Student: Our target is a HotDog ACOT-type domain-containing protein from Burkholderiales, and we have a 63-residue minibinder to start from.
Target sequence: MDWPTALSSASSTEMLRSELVLPRHANHYGTLFGPEALSWLGQNAHMVATRFCFQDIVMVAVKDVQFLAPVPLGSVLHIHSRVSRVGGTSMTVEVHARIDNAAPSDVLRATFEMVAVAAGKPCRITPRTPSEPQPLTSSASDL
Starting binder sequence: MEIDFKKNYFSESPDDFAIAQFGLKNFVKMTGQEYTREELLELAEDIFGNDKLAERLVDLYFQ
What is this target, and where does the binder sit on it?

Tutor: Proteins with this kind of domain are typically thioesterases, which cut acyl groups from coenzyme A. The modelled site is mostly β-strand, with target residues Val58, Val60, Val115 and Val117 forming a greasy patch beside Pro122. Around it are charged residues, Lys63, Arg85 and Glu113, and a loop running from Gly87 to Thr89 into Ser90.

Student: And what does the starting binder do there?

Tutor: Binder Phe27, on the first helix, packs against that greasy patch. On the second helix, Ile47 packs on target Val60 and Val115, Leu43 rests on Pro122, and Asp46 hydrogen-bonds around the Gly88 to Ser90 stretch. In the binder's loops, Ile3 packs near target Phe52 and Arg85, Phe10 on Lys63 and Glu113, Gln33 on Gly120 and Lys121, and Tyr35 on Pro122. Asp16 forms a salt bridge with target Lys63. Keep in mind that the structures are models, and every effect on binding we discuss comes from a computed interface score, with no experiment behind it.

Student: Take the second helix first. Should I prioritize aspartate 46 to glutamate when choosing which binders to make?

Tutor: No, deprioritize it; predicted binding falls, so the starting design stays the parent. Asp46's side chain hydrogen-bonds to target Thr89 and Ser90 and to the backbone of Gly88, Thr89 and Ser90, and Glu46 keeps all of that. What disappears is the bonding from residue 46's own backbone to target Arg85 and Ser90. The charge is unchanged, so the likely culprit is the longer side chain.

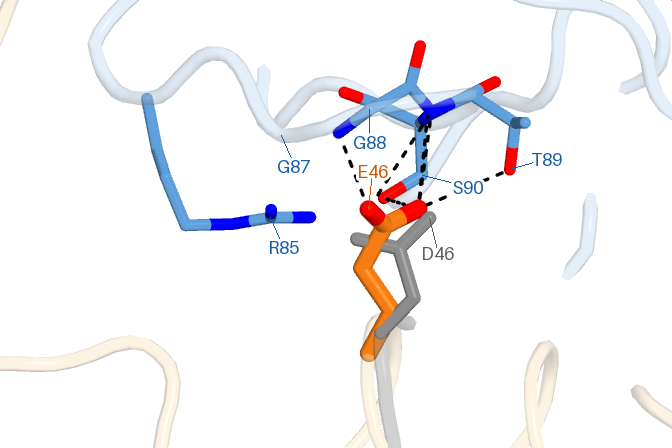
Modelled close-up of aspartate 46 to glutamate, with the old side chain in gray, the new one in orange, and target Arg85, Gly87, Gly88, Thr89 and Ser90 in blue. The close-ups each come from a single predicted structure, whose polar contacts are dashed; some don't hold up in repeat predictions, and the text doesn't count them.

Student: Now the first helix. Answer with up, down, or flat: how does the phenylalanine 27 to proline variant affect binding?

Tutor: Down, and by a large margin in the predictions; the parent is unchanged. Phe27 packs on target Val58, Val60, Val115, Val117 and Pro122. With Pro27 the model finds no placement it can trust, so there are no new contacts to read. Proline is a poor fit inside a helix and lacks the aromatic ring, which probably explains the drop.

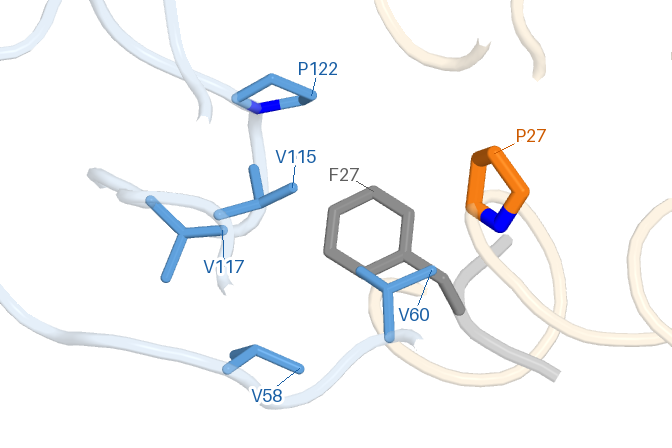
Phenylalanine 27 to proline, with the variant laid onto the earlier design's pose beside target Val58, Val60, Val115, Val117 and Pro122.

Student: Can phenylalanine 10 to tryptophan, in the loop before the first helix, be regarded as beneficial for engagement of the target?

Tutor: Yes, it is predicted to be beneficial, so this variant becomes the new parent. Phe10 packs on target Lys63 and Glu113. Trp10 keeps both, reaches Ala61 as well, and hydrogen-bonds to Glu113. A plausible reason is that tryptophan offers a larger aromatic surface plus a polar N–H, which phenylalanine lacks.

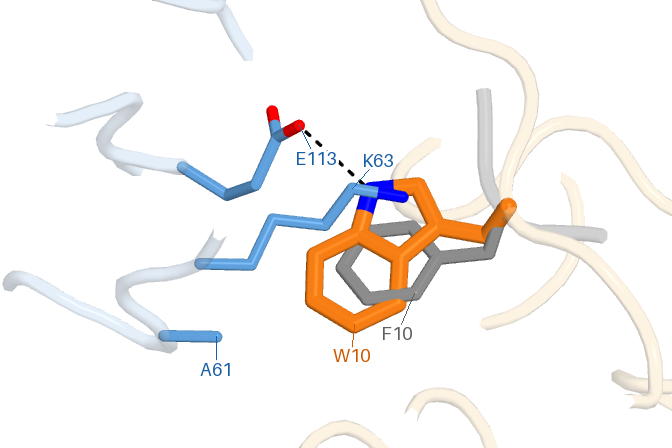
Phenylalanine 10 to tryptophan, shown with target Ala61, Lys63 and Glu113.

Student: If a bigger aromatic is worth asking about there, what about the second helix? Is leucine 43 to tryptophan deleterious to binding of the target?

Tutor: Yes, deleterious, and strongly so by prediction; the parent with Trp10 stands. Residue 43 packs on target Pro122 before and after, so the trouble shows up elsewhere. Trp10 loses its hydrogen bond to Glu113, Phe27 loses Val60, and Gln33 loses Lys121, although Lys6 gains backbone bonds to Arg85 and Val86. The added bulk may be shifting the binder on the surface.

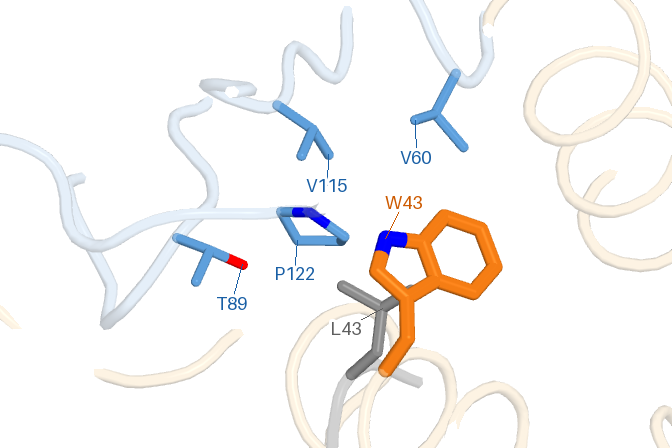
Leucine 43 to tryptophan, shown with target Val60, Thr89, Val115 and Pro122.

Student: Back to position 46, now in the Trp10 parent. Does aspartate 46 to phenylalanine improve binding to the target?

Tutor: No, it makes predicted binding much worse, and the parent stays. In this parent, Asp46 still bonds through its side chain to the Gly88 to Ser90 stretch, and through its backbone to Ser90. For Phe46 the model gives no dependable pose. Phenylalanine has neither the charge nor the hydrogen-bonding groups of aspartate, which is probably what this polar loop misses.

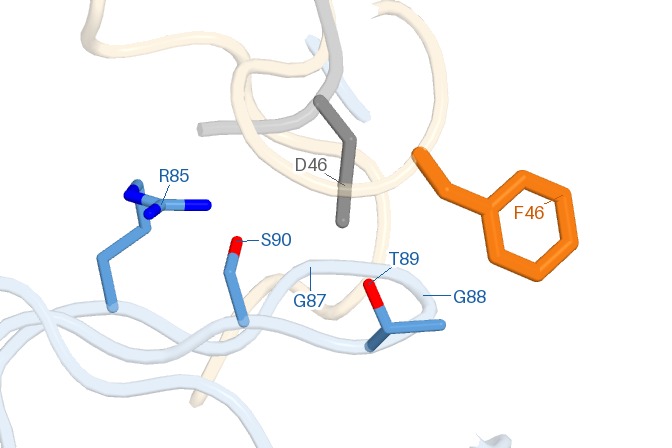
Aspartate 46 to phenylalanine, shown with target Arg85, Gly87, Gly88, Thr89 and Ser90.

Student: A gentler swap, then. Tag the aspartate 46 to asparagine variant with one of: better, worse, tie.

Tutor: Worse, again by a wide predicted margin, so the parent holds. Asparagine is nearly the same size as aspartate and can still hydrogen-bond, yet the model cannot settle on a pose for it. The main difference is the lost negative charge, so the charge itself seems to matter here.

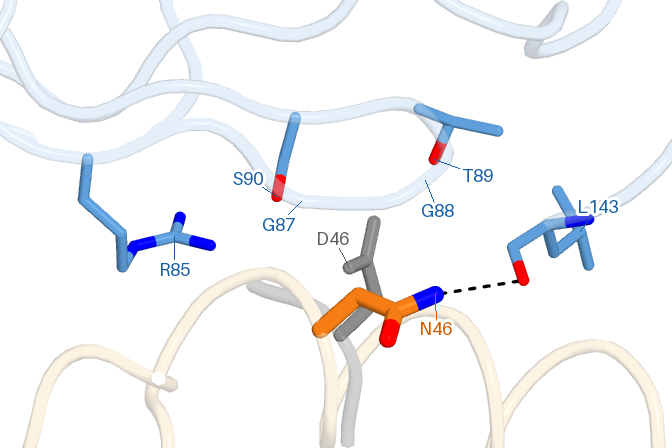
Aspartate 46 to asparagine, shown with target Arg85, Gly87, Gly88, Thr89, Ser90 and Leu143.

Student: Should I prioritize leucine 43 to glutamate when picking binders to make?

Tutor: No, leave it aside; predicted binding falls steeply and the parent is kept. Leu43 packs on target Pro122, a greasy contact. Glu43 comes back without a reliable pose, so its contacts can't be compared. The likely problem is a charged side chain where the surface offers a nonpolar partner.

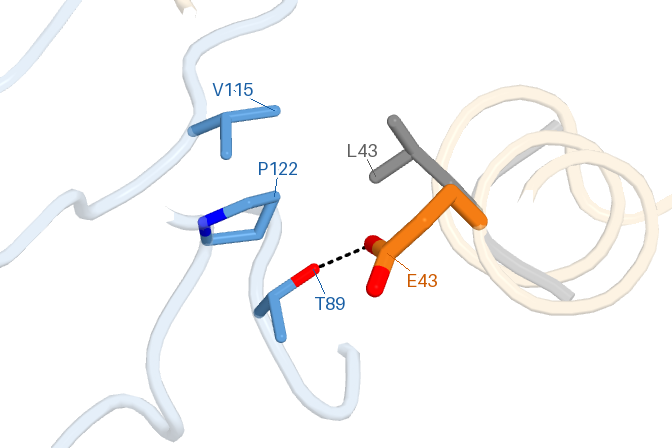
Leucine 43 to glutamate, shown with target Thr89, Val115 and Pro122.

Student: Up, down, or flat: what does tyrosine 35 to lysine, in the loop between the helices, do to binding?

Tutor: Down, a plain predicted loss, with no change of parent. Tyr35 packs on target Pro122. Lys35 gives that up for a hydrogen bond to the backbone of Gly120, while Gln33 loses Lys121 and Asp46 loses its backbone bond to Ser90. One new hydrogen bond apparently doesn't repay the lost aromatic packing on proline.

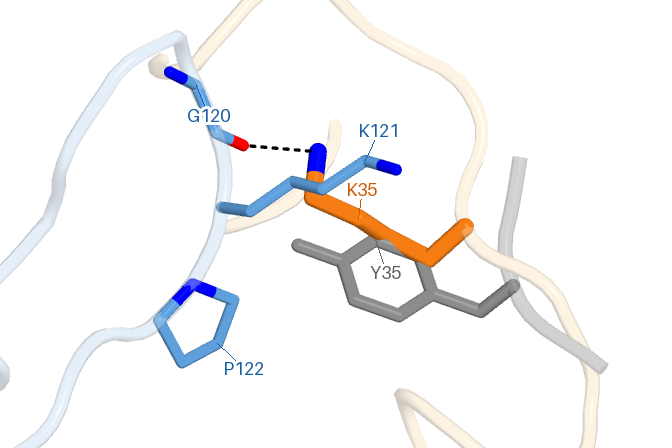
Tyrosine 35 to lysine, shown with target Gly120, Lys121 and Pro122.

Student: Can phenylalanine 27 to histidine be regarded as beneficial? It keeps a ring, at least.

Tutor: No, it is detrimental, with a large predicted loss, so Phe27 remains in the parent. The pocket around residue 27 is made of target valines and Pro122. His27 yields no trustworthy pose. Its ring is smaller and more polar than phenylalanine's, which probably suits such a greasy pocket badly.

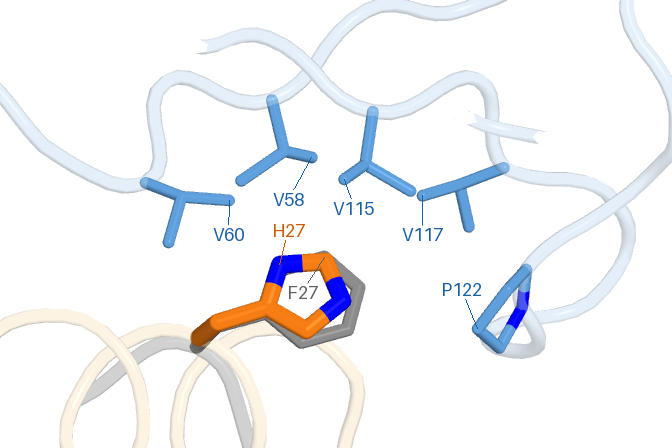
Phenylalanine 27 to histidine, with the variant laid onto the earlier design's pose beside target Val58, Val60, Val115, Val117 and Pro122.

Student: Is phenylalanine 27 to tyrosine deleterious, then? It differs by a single hydroxyl.

Tutor: Yes, deleterious in the predictions, though less severely than proline or histidine; the parent stays. Tyr27 keeps all four target valines but loses Pro122. Nearby, Tyr35 and Glu34 pick up contacts with Gly120 and Lys121, while Ile3 drops Val83. The gains don't rescue it, perhaps because the hydroxyl brings polarity into a nonpolar pocket.

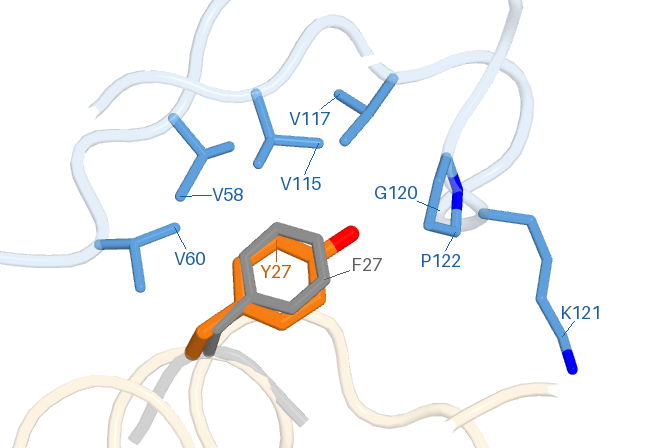
Phenylalanine 27 to tyrosine, shown with target Val58, Val60, Val115, Val117, Gly120, Lys121 and Pro122.

Student: We saw aspartate 46 to glutamate in the starting design. Does the same change improve binding now that Trp10 is in place?

Tutor: No, it makes predicted binding worse, and by a larger step than before; the parent is retained. Glu46 again keeps the side-chain hydrogen bonds to target Gly88, Thr89 and Ser90, and again loses the backbone bond to Ser90. The extra length remains the simplest explanation, since the charge is the same.

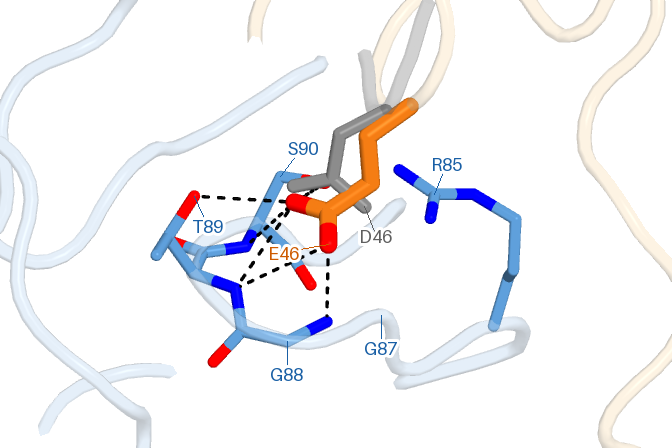
Aspartate 46 to glutamate in the Trp10 parent, shown with target Arg85, Gly87, Gly88, Thr89 and Ser90.

Student: Next door on the same helix, tag isoleucine 47 to leucine: better, worse, or tie?

Tutor: Tie; predicted binding is about the same, so the parent isn't replaced. Ile47 packs on target Val60 and Val115, and Leu47 holds both while adding Ser90. Trp10 loses its hydrogen bond to Glu113, but Met1, Glu34 and Tyr35 each gain a contact. The two side chains are equally greasy and similar in size, so a near-even result is reasonable.

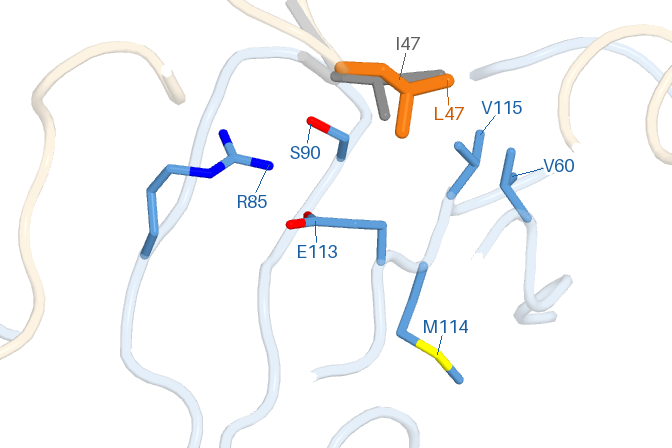
Isoleucine 47 to leucine, shown with target Val60, Arg85, Ser90, Glu113, Met114 and Val115.

Student: Should I prioritize tyrosine 9 to asparagine, right beside Trp10?

Tutor: Yes, prioritize it; binding is predicted to rise, and this variant, carrying both Trp10 and Asn9, is the new parent. The contacts don't say why. Tyr9 only grazes target Lys63, Asn9 has no lasting contact with the target at all, and Ile3 even loses Val83. I'd take the gain as a prediction without a visible cause.

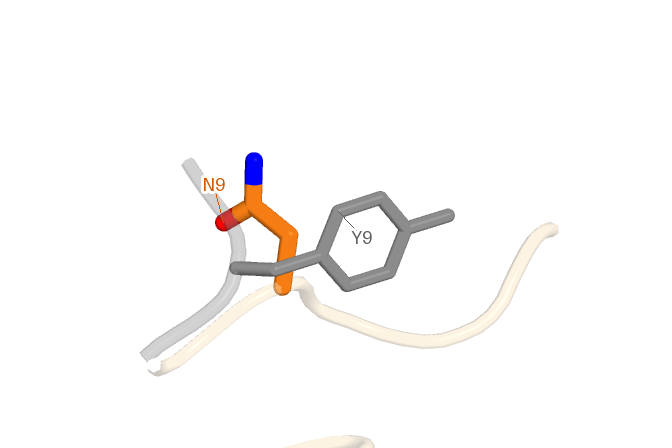
Tyrosine 9 to asparagine, where no target residue lies close enough to be drawn.

Student: Up, down, or flat for glutamine 33 to glycine, in the loop between the helices?

Tutor: Flat, as predicted, so the parent keeps Gln33. Gln33 packs on target Gly120 and Lys121; Gly33, with no side chain, has only a faint touch on Gly120. Meanwhile binder Glu39 forms a salt bridge with Lys121, which may offset the loss.

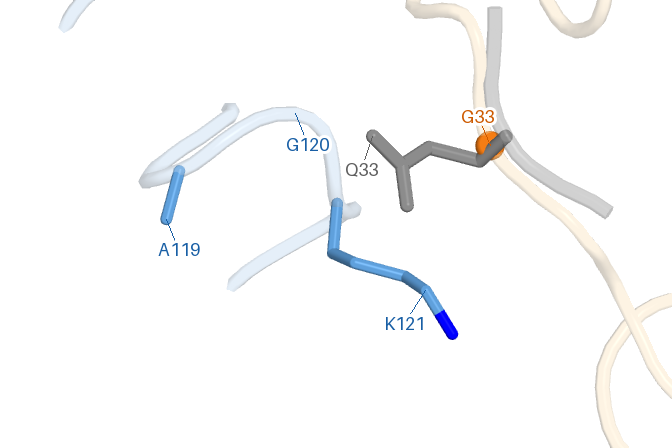
Glutamine 33 to glycine, shown with target Ala119, Gly120 and Lys121.

Student: Is leucine 24 to alanine, on the first helix, of any benefit to engagement?

Tutor: No, it is detrimental, a plain predicted loss, and the parent stands. The interface gives little clue: residue 24 has the same marginal contact with target Val60 either way, and Met1 even gains Thr13. The contacts leave this one unexplained.

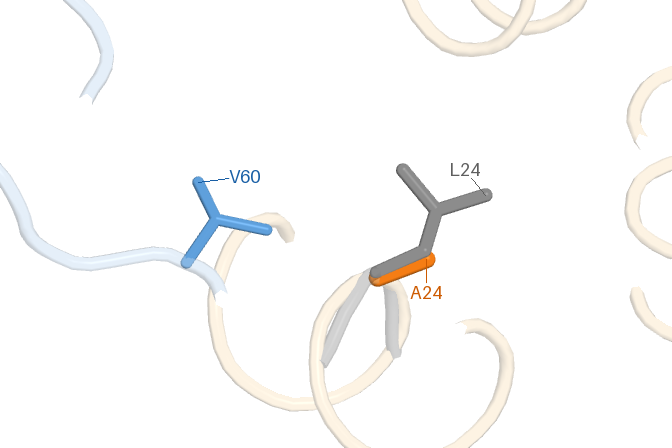
Leucine 24 to alanine, shown with target Val60.

Student: Is asparagine 8 to aspartate, in the loop before Trp10, deleterious to binding?

Tutor: Yes, with a large predicted loss, so Asn8 stays in the parent. Asn8 packs on target Arg85 and hydrogen-bonds to Thr92 and Glu113. Asp8 loses both hydrogen bonds and merely brushes Arg85 and Thr92. Asp46 and Ile47 gain backbone bonds to Arg85, but that isn't enough. A likely factor is the new negative charge near Glu113, which is also negative.

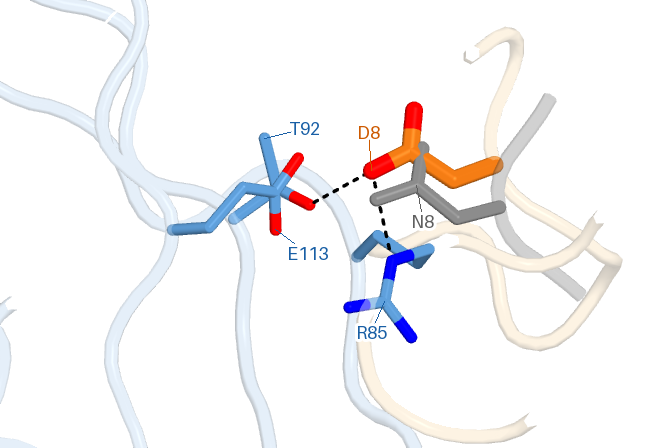
Asparagine 8 to aspartate, shown with target Arg85, Thr92 and Glu113.

Student: Does asparagine 8 to alanine do any better, with no charge to clash?

Tutor: No, it also makes predicted binding much worse, and the parent is unchanged. Ala8 still packs on target Arg85 but cannot form the side-chain hydrogen bonds to Thr92 and Glu113. Since both replacements lose those bonds, they are probably what matters most at this position.

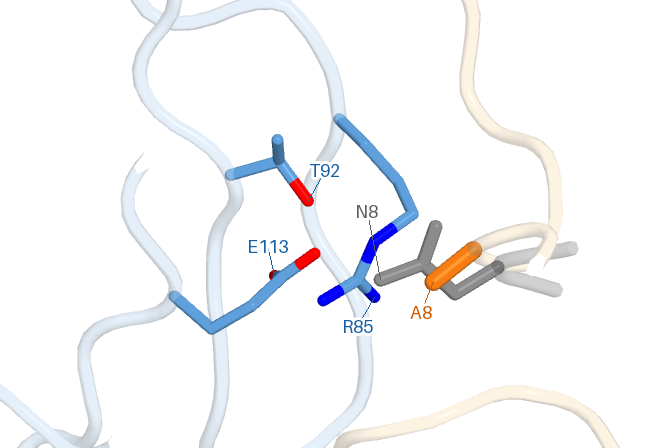
Asparagine 8 to alanine, shown with target Arg85, Thr92 and Glu113.

Student: Tag aspartate 46 to alanine: better, worse, or tie?

Tutor: Worse, and heavily so by prediction; the parent keeps Asp46. Ala46 loses every hydrogen bond to target Gly88, Thr89 and Ser90, and packs on Pro122 instead. Asn8 also loses its contacts with Arg85, Thr92 and Glu113, while Ile3, Asp4 and Lys6 gain some. Alanine is small, neutral and unable to hydrogen-bond through its side chain, so the polar loop probably goes unsatisfied.

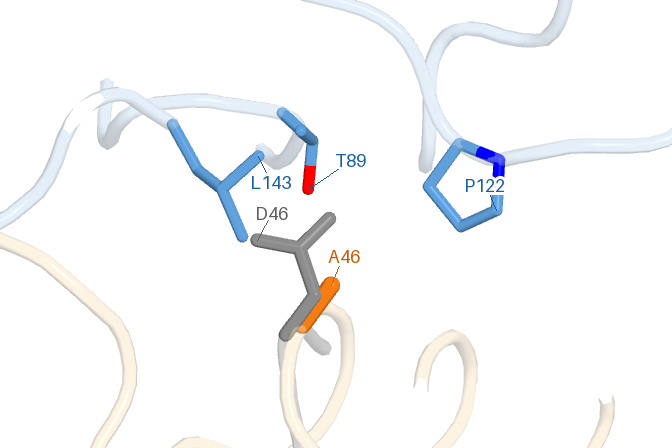
Aspartate 46 to alanine, with the old binder laid onto the new pose, beside target Thr89, Pro122 and Leu143.

Student: So which design comes out on top?

Tutor: The one with phenylalanine 10 to tryptophan and tyrosine 9 to asparagine, predicted to bind far better than the starting design.
Best binder sequence: MEIDFKKNNWSESPDDFAIAQFGLKNFVKMTGQEYTREELLELAEDIFGNDKLAERLVDLYFQ

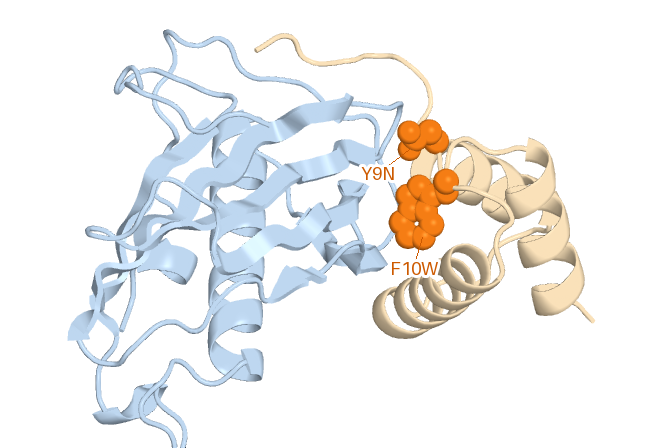
The whole modelled complex, target in pale blue and binder in pale orange, with the side chains that differ from the start as orange spheres.

Student: What does this target want from a binder, then?

Tutor: The predictions favor a greasy core with precise polar contacts around it. At position 27, facing the target's valines and Pro122, keep phenylalanine: tyrosine costs something, histidine and proline far more. At 43, beside Pro122, leucine is favored over both bulky tryptophan and charged glutamate. At 47 a medium-sized greasy side chain suffices, as isoleucine and leucine score alike.

Student: And the polar positions?

Tutor: Position 46, facing target Gly88 to Ser90, wants a short, negatively charged side chain. Glutamate, asparagine, alanine and phenylalanine all lose there. Position 8 wants asparagine, hydrogen-bonding to Thr92 and Glu113; avoid aspartate and alanine.

Student: What about the edges?

Tutor: Tryptophan at 10 is favored over phenylalanine, beside Ala61, Lys63 and Glu113. At 35, an aromatic on Pro122 beats lysine. Position 33 tolerates glycine, so it seems a freer spot. Asparagine at 9 and leucine at 24 are also favored, but the contacts don't show why, so don't stretch those two into general rules. The salt bridge from binder Asp16 to target Lys63 persists in the best design, but no variant tests it.